Nanobody edits at the surface of a MoaF-like protein

How can a binder cover a largely hydrophobic surface while satisfying the polar groups set within it? This site on a MoaF-like domain-containing protein from Pseudomonadota mixes aromatic and aliphatic side chains with polar and acidic ones, across strands and their adjoining loops. Burying nonpolar surface is generally favorable, but taking water from a polar group has a cost unless a new partner replaces it. All structures here are predicted, and every effect on binding is a computed judgment of the modelled interface rather than a measurement.

Target sequence: MENQSPDTKPLFAGRSFRVDYEGLSAHNCYAEDGATIRYEIVSGPYAGASGEARCLWQQVGDGVYAISWQEADGATVVHLDDFVRGRSRAFFTAADLSFYRMVGALTALPE

Starting nanobody (VHH) sequence: EVQLVESGGRLVRTGGSLRLSCAASGYTINSSPMGWFRQAPGKEREVVAAIAPRSGSTWYADSVKGRFTISRDNAKNTVYLQMNSLKPEDTAVYYCARIRGGYGPYPSEGRADYWGQGTQVTVSS

Backbone model:
């Protein structure tokens, strides 16, 4: 999966969102071109941690995006984010191959 | 060199209490998430509790919620696990670990980069 052309901005570019899954909440902040995520973990075992990664995205429906990145330890994160309905599905594979599927609310944060 | 040394494991009766300690050296414990894991004979090692850096936000496995409390003392560079209302199924070798923070739903064994040697807890009927 690769980002669309450089002249097309995804809906989430330059915006910040809260995701709320069971056991994990985060603030996901996207760069103006949509190609970098900065996040802060709000609740869960890593609360207070933050990170930054280059992310890849593809629009897969009206207001729906697949957004993915790899953590420095090789863990993978894939979001299927529905910005119209305010829902996120996340698929997380840890470096030790543990696999988690999560569903929760996706809420825009003020700029 | 990062080192983690657990202590406090012993034999206790069902319903009893026990506090485990994990003394850290070579880094400041408030700089990363820390967790307690356990491994019973013939089973995979599982996460029991975790504590976030700075904020001290805690997480517990369902099997221990309400009975176990993770805490830390930054002045002593030590993490604790207070275990109350102990049951035979809590019998295991308990490990503390430093965890790399990041995006993810659970403190997983794969996120731990330094481990203690383990301390045995045995809960008798």
């Amino acid at each position: 999966m690769e980002n669309q052309s450089p002249d097309t901005k995804p809906l989430f570019a330059g915006r910040s969102f809260r995701v709320d899954y069971e056991g994990l909440s985060a603030h996901n902040c996207y760069a103006e071109d949509g190609a970098t995520i900065r996040y802060e973990i709000v609740s869960g075992p890593y609360a207070g941690a933050s990170g930054e990664a280059r992310c890849l995205w593809q629009q897969v429906g009206d207001g729906v995006y697949a957004i993915s990145w790899q953590e420095a330890d090789g863990a993978t994160v894939v979001h299927l984010d529905d910005f119209v309905r305010g829902r996120s599905r996340a698929f997380f594979t840890a470096a030790d191959l543990s696999f988690y599927r999560m569903v929760g609310a996706l809420t825009a944060l003020p700029e | 060199e990062v080192q983690l040394v657990e202590s406090g494991g012993r034999l206790v009766r069902t319903g009893g209490s026990l506090r485990l300690s994990c003394a850290a050296s070579g880094y400041t414990i408030n700089s990363s998430p820390m967790g307690w894991f356990r491994q019973a004979p013939g089973k995979e090692r599982e996460v029991v509790a975790a504590i976030a850096p700075r904020s001290g936000s805690t997480w517990y496995a369902d099997s221990v919620k309400g009975r176990f409390t993770i805490s830390r003392d930054n002045a002593k560079n030590t993490v604790y696990l207070q275990m109350n209302s102990l049951k035979p199924e809590d019998t295991a070798v308990y490990y503390c670990a430093r965890i790399r923070g990041g995006y993810g739903p659970y403190p997983s064994e794969g996120r731990a980069d330094y481990w203690g040697q383990g301390t045995q807890v045995t809960v008798s009927s």

Numbering runs sequentially along each chain, without an antibody scheme. Every edit is to the nanobody, and each trial is built on and compared with the running best, initially the starting design.

1. What happens when CDR3 residue Arg111 is changed to Asp? Result: The edit is predicted to impair binding. Arg111 forms a salt bridge with target Asp73 and lies against target Tyr46 and Phe92, whereas the Asp variant cannot be placed reliably. Putting a negative charge near Asp73 probably turns attraction into repulsion.

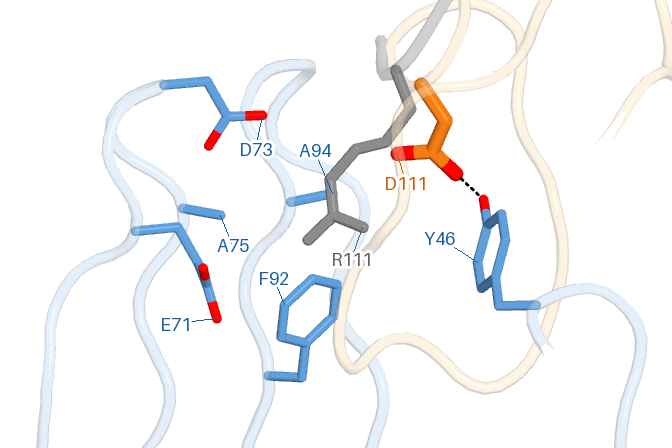
Arg111 to Asp, with the old side chain in gray, the new one in orange, and target residues including Tyr46, Asp73 and Phe92 in blue. In every panel, a dashed line is a polar contact in that particular model; a bond that most other predictions lack is treated as absent in the text.

2. How does Arg111 to Gly fare? Result: Computed binding goes down. The model settles on no dependable arrangement, and glycine has no side chain to reach target Asp73 or the nearby rings. Since it adds no negative charge, losing arginine's interactions or loosening the loop seems costly in itself.

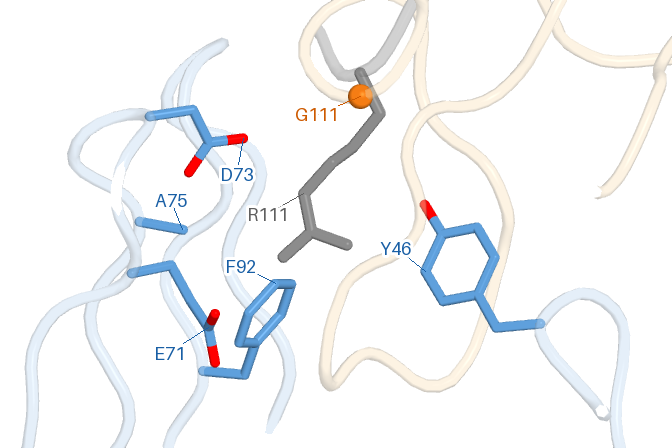
Arg111 to Gly, shown with target Tyr46, Glu71, Asp73 and Phe92.

3. What is the effect of Tyr103 to Asn, in CDR3? Result: It is predicted to diminish binding. Tyr103 occupies a pocket lined by target Leu24, Ala26, Asn28, Tyr39, Ile41, Trp69, Val77 and His79. Its hydroxyl hydrogen-bonds to Asn28 and His79, and its backbone to target Tyr39 and Glu71. The variant's geometry is uncertain, but asparagine is probably too small and polar for this space.

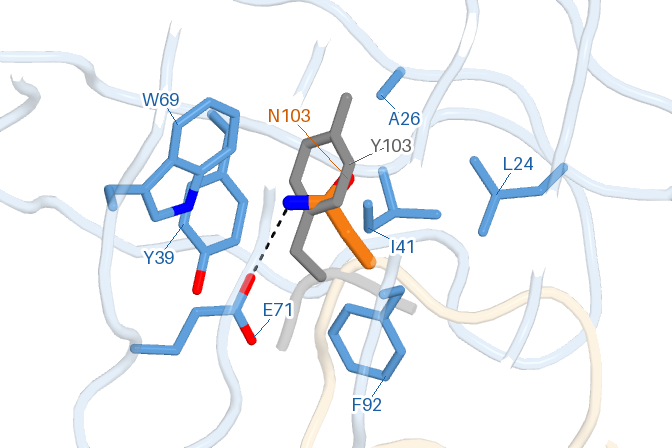
Tyr103 to Asn, shown with target Leu24, Tyr39, Ile41 and Trp69.

4. What about Tyr103 to Val? Result: Computed binding falls, and no trustworthy pose emerges. Valine is hydrophobic like much of the target's pocket, but it has far less reach than the tyrosine ring, which suggests that nonpolar character alone is insufficient.

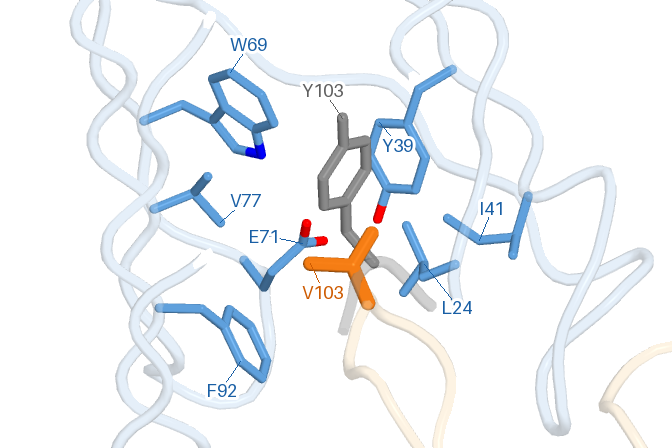
Tyr103 to Val, shown with target Leu24, Tyr39, Trp69 and Val77.

5. What does Pro105 to Phe do in CDR3? Result: This change is predicted to impair binding. Proline rests against target Phe92, Tyr100 and Met102 while restricting the binder's backbone. The Phe variant has no reliable placement, so excess bulk and lost loop rigidity are only possible explanations.

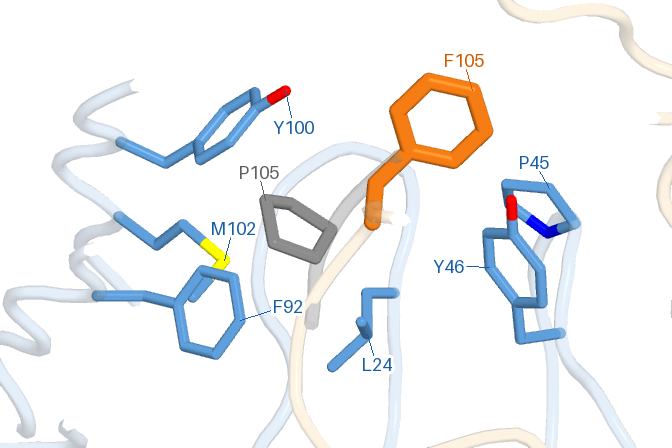
Pro105 to Phe, shown with target Phe92, Tyr100 and Met102.

6. How does the design respond to Tyr106 to Val, also in CDR3? Result: The edit is predicted to improve binding and joins the running best. Both residues touch target Tyr100 and make a backbone hydrogen bond to target Tyr46. Elsewhere, binder Tyr103 gains packing with target Glu71, while binder Arg111 loses contact with target Phe92. A smaller, branched residue may let the loop settle better, though its own unchanged contacts do not explain the gain.

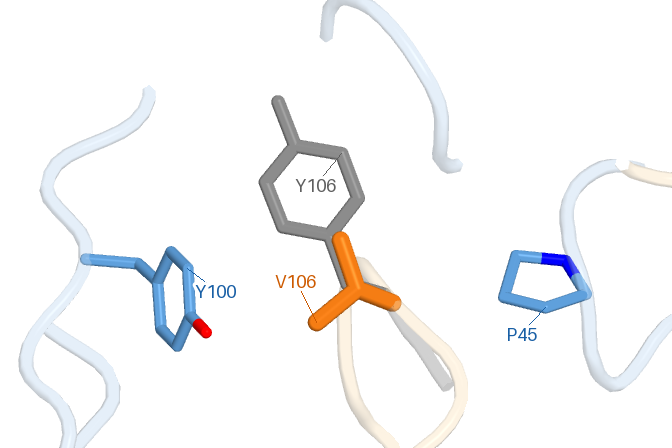
Tyr106 to Val, shown with target Pro45 and Tyr100.

7. What follows from Pro105 to Val? Result: Computed binding goes down. Valine keeps contact with target Tyr100 and Met102 but loses Phe92. Binder Pro53 now meets target Gly48, but binder Tyr103 loses both its packing and its backbone hydrogen bond with target Glu71. Proline may therefore help hold the neighboring stretch of CDR3 in shape.

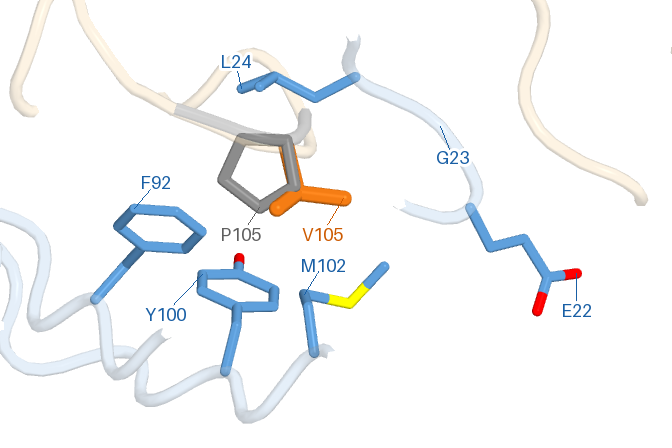
Pro105 to Val, shown with target Leu24, Phe92, Tyr100 and Met102.

8. In CDR2, what comes of Trp59 to Asn? Result: The edit is predicted to diminish binding greatly. Tryptophan lies against target Pro45, a favorable pairing of aromatic face and proline ring. The variant cannot be positioned with confidence, and a small amide is unlikely to replace that broad surface.

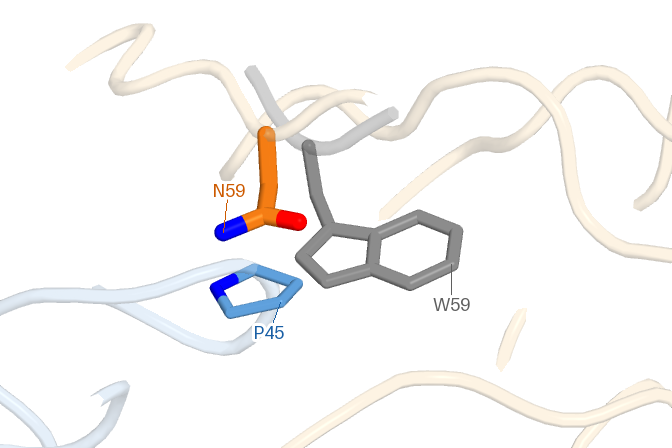
Trp59 to Asn, shown with target Pro45.

9. How does Ile99 to Val, in CDR3, compare? Result: Computed binding is about the same, and the running best keeps Ile99. Either side chain contacts target Tyr46, so isoleucine's extra carbon appears to add little.

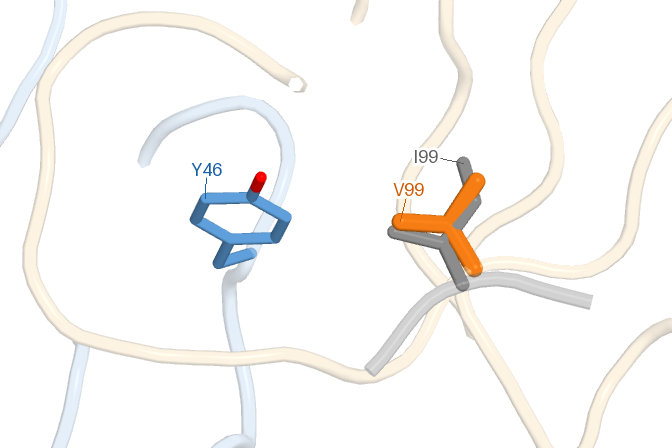
Ile99 to Val, shown with target Tyr46.

10. What happens with Tyr103 to Thr? Result: Computed binding drops sharply, leaving no dependable model of the new contacts. Threonine has a hydroxyl, but it is probably too short to reach target Asn28 and His79 or to fill the space the ring leaves.

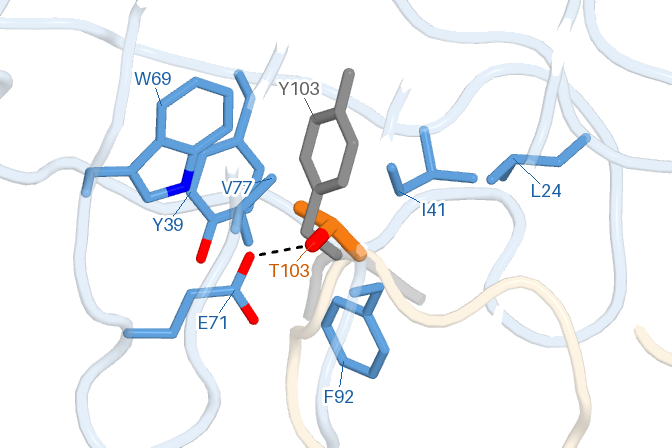
Tyr103 to Thr, shown with target Tyr39, Ile41, Trp69 and Glu71.

11. What is the effect of Gly110 to Ser, in CDR3? Result: It is predicted to boost binding and is carried forward. Although its backbone bonds to target Asp96 in the starting design, Gly110 has no consistent target contact in the running best. Serine touches target Asp73 and hydrogen-bonds to it, plausibly helping by giving that carboxylate another partner.

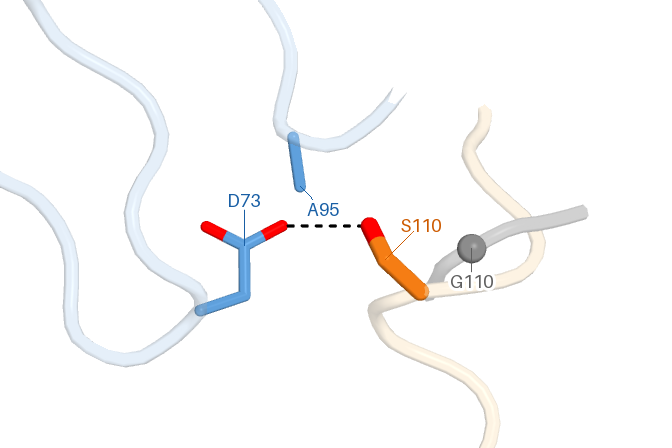
Gly110 to Ser, shown with target Asp73 and Ala95.

12. How does Ser110 to Lys fare? Result: Lysine is predicted to impair binding, so serine stays. The hydrogen bond and packing with target Asp73 give way to contact with target Ala95. Despite its complementary charge, lysine seems too long to engage the acid from this position.

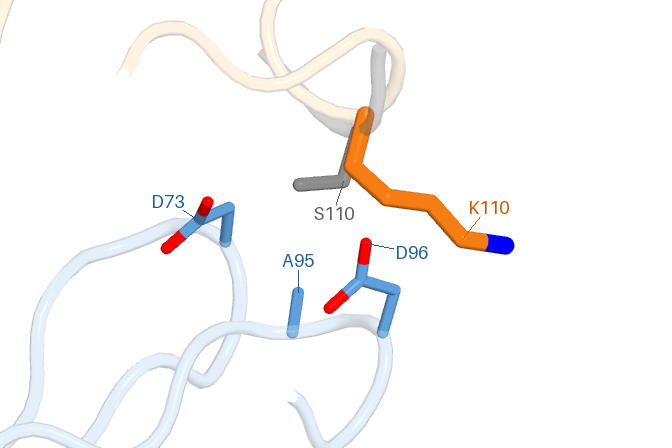
Ser110 to Lys, shown with target Asp73, Ala95 and Asp96.

13. What does Trp59 to Phe do? Result: Predicted binding is essentially unchanged, and Trp59 is retained. Phenylalanine also rests on target Pro45. Taken with the asparagine trial, this suggests that an aromatic face matters more than the particular ring.

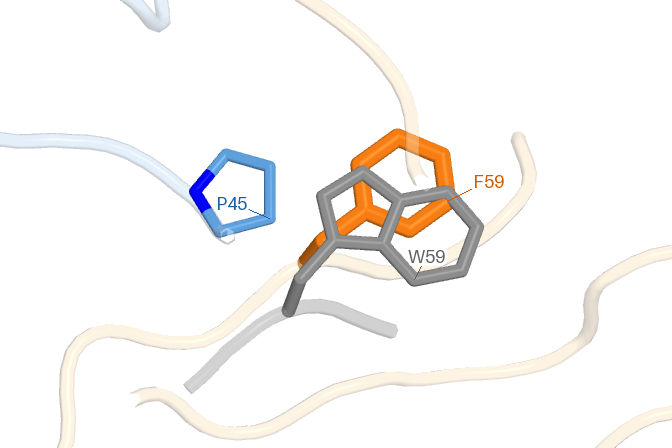
Trp59 to Phe, shown with target Pro45.

14. What follows from Ala52 to Tyr, in CDR2? Result: Computed binding goes down steeply. Alanine only grazes target Pro45 and Ala47, while tyrosine sits against Pro45. The contacts alone do not explain so large a loss, though the ring may crowd a place where the chains approach closely.

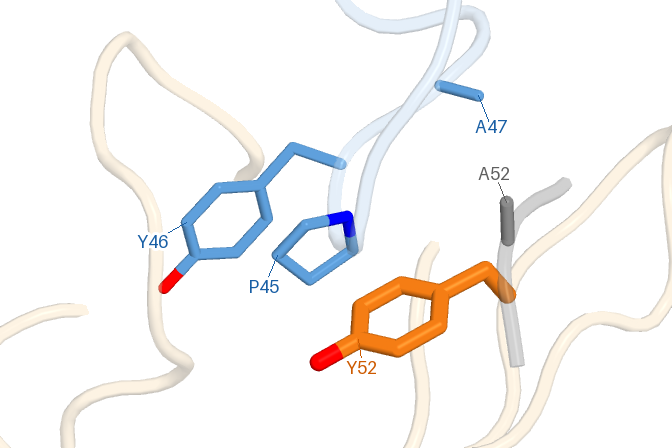
Ala52 to Tyr, shown with target Pro45, Tyr46 and Ala47.

15. How does the design respond to Arg111 to Trp? Result: The edit is predicted to impair binding severely. In the running best, arginine forms salt bridges with target Glu71 and Asp73 and lies against Tyr46 and Asp73. Tryptophan keeps only the Tyr46 contact. Binder Pro33 gains contact with target Ala49, but binder Tyr103 loses its backbone hydrogen bonds to target Tyr39 and Glu71, along with its Glu71 packing. The bulky, neutral ring apparently both removes the charge pairing and disturbs the loop at the pocket.

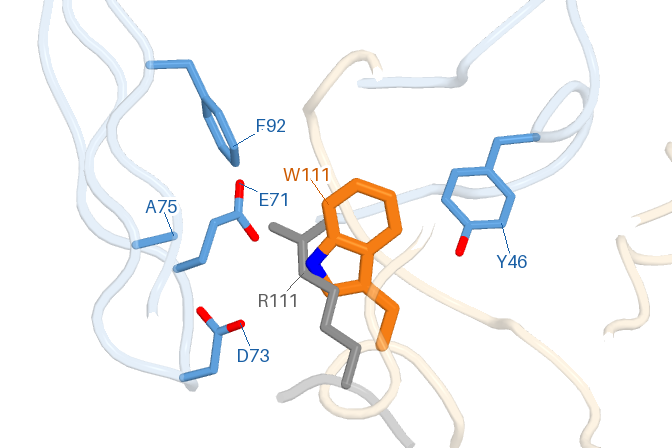
Arg111 to Trp, shown with target Tyr46, Glu71 and Asp73.

16. What comes of Tyr103 to Phe? Result: Computed binding holds roughly level, and the running best keeps tyrosine. Phenylalanine loses the hydrogen bond and packing with target Asn28 but preserves the other pocket contacts, including the backbone bonds to target Tyr39 and Glu71. The ring thus appears to contribute much more than the hydroxyl.

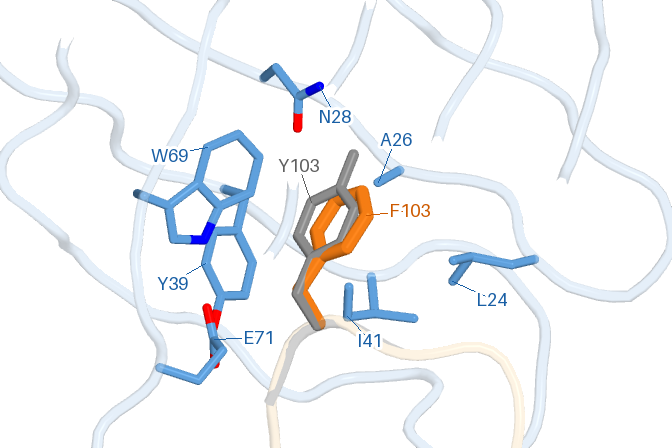
Tyr103 to Phe, shown with target Asn28, Tyr39, Trp69 and Glu71.

17. What about Tyr103 to Ile? Result: This edit is predicted to diminish binding substantially, and the variant's pose is unresolved. Isoleucine is strongly hydrophobic, but its shorter, branched shape probably cannot match a flat ring among target Tyr39, Trp69 and their neighbors.

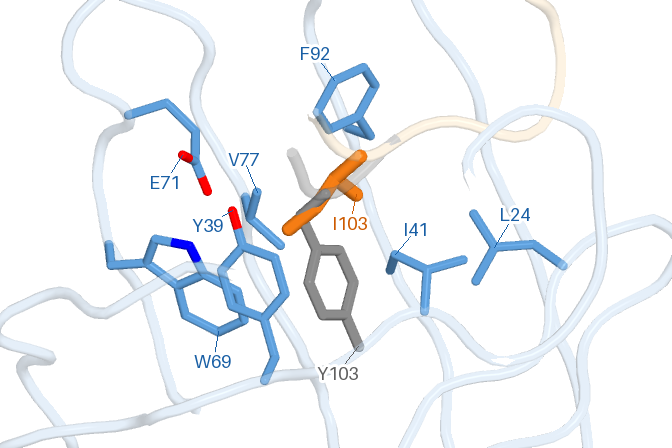
Tyr103 to Ile, shown with target Leu24, Tyr39, Ile41 and Trp69.

18. In CDR1, what is the effect of Pro33 to Thr? Result: Computed binding goes up, and the edit enters the running best. Packing against target Tyr46 is exchanged for a hydrogen bond to the backbone of target Pro45. Threonine can donate such a bond whereas proline cannot, which may account for the gain.

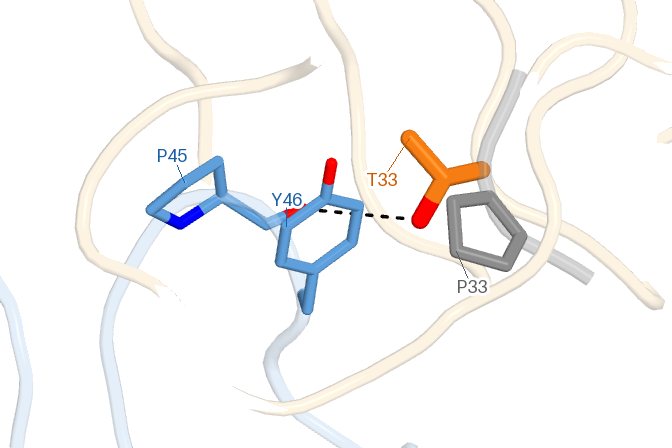
Pro33 to Thr, shown with target Pro45 and Tyr46.

19. How does Pro105 to Phe fare with Thr33, Val106 and Ser110 in place? Result: It is again predicted to impair binding, so proline stays. Phenylalanine keeps the contacts with target Phe92, Tyr100 and Met102 and also reaches Tyr21 and Leu24. The wider contact does not explain the loss, which may instead reflect the value of proline's backbone constraint.

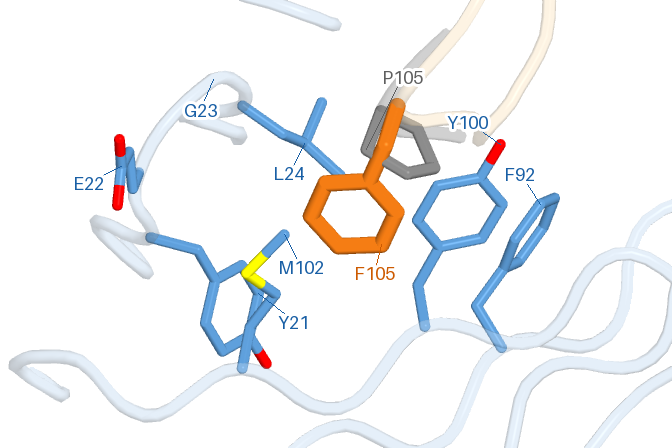
Pro105 to Phe, shown with target Tyr21, Leu24, Phe92, Tyr100 and Met102.

The overall best design carries Pro33 to Thr, Tyr106 to Val and Gly110 to Ser. Its predicted binding is far better than that of the starting design, and its interface is modelled with confidence.

Final sequence: EVQLVESGGRLVRTGGSLRLSCAASGYTINSSTMGWFRQAPGKEREVVAAIAPRSGSTWYADSVKGRFTISRDNAKNTVYLQMNSLKPEDTAVYYCARIRGGYGPVPSESRADYWGQGTQVTVSS

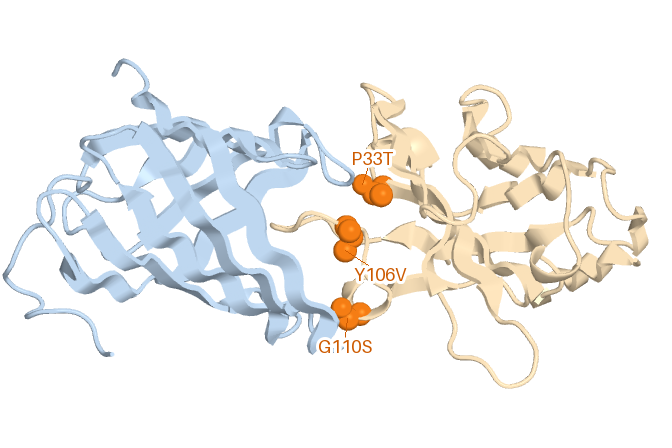
The final complex, with the target in pale blue, the binder in pale orange, and side chains that differ from the start as orange spheres.

What does this target want from a binder? The predictions favor an interface carried mainly by CDR3, with an aromatic ring, Tyr or Phe, at binder position 103 to fill the pocket. They favor proline at 105 against target Phe92, Tyr100 and Met102, and valine over tyrosine at 106. The target's acids are best met by binder Arg111, which pairs with Glu71 and Asp73, and by a short hydrogen-bond donor, serine, at 110.

Around the target loop bearing Pro45 and Tyr46, the predictions favor threonine at binder position 33, a small residue at 52, an aromatic face at 59, and Ile or Val at 99. Binder Pro107 and the backbone of Ser108 also contact this loop, though neither is tested. The changes to avoid, by these predictions, are losing the ring at 103 or 59, replacing Pro105 or Arg111, adding bulk at 52, and placing a long lysine at 110.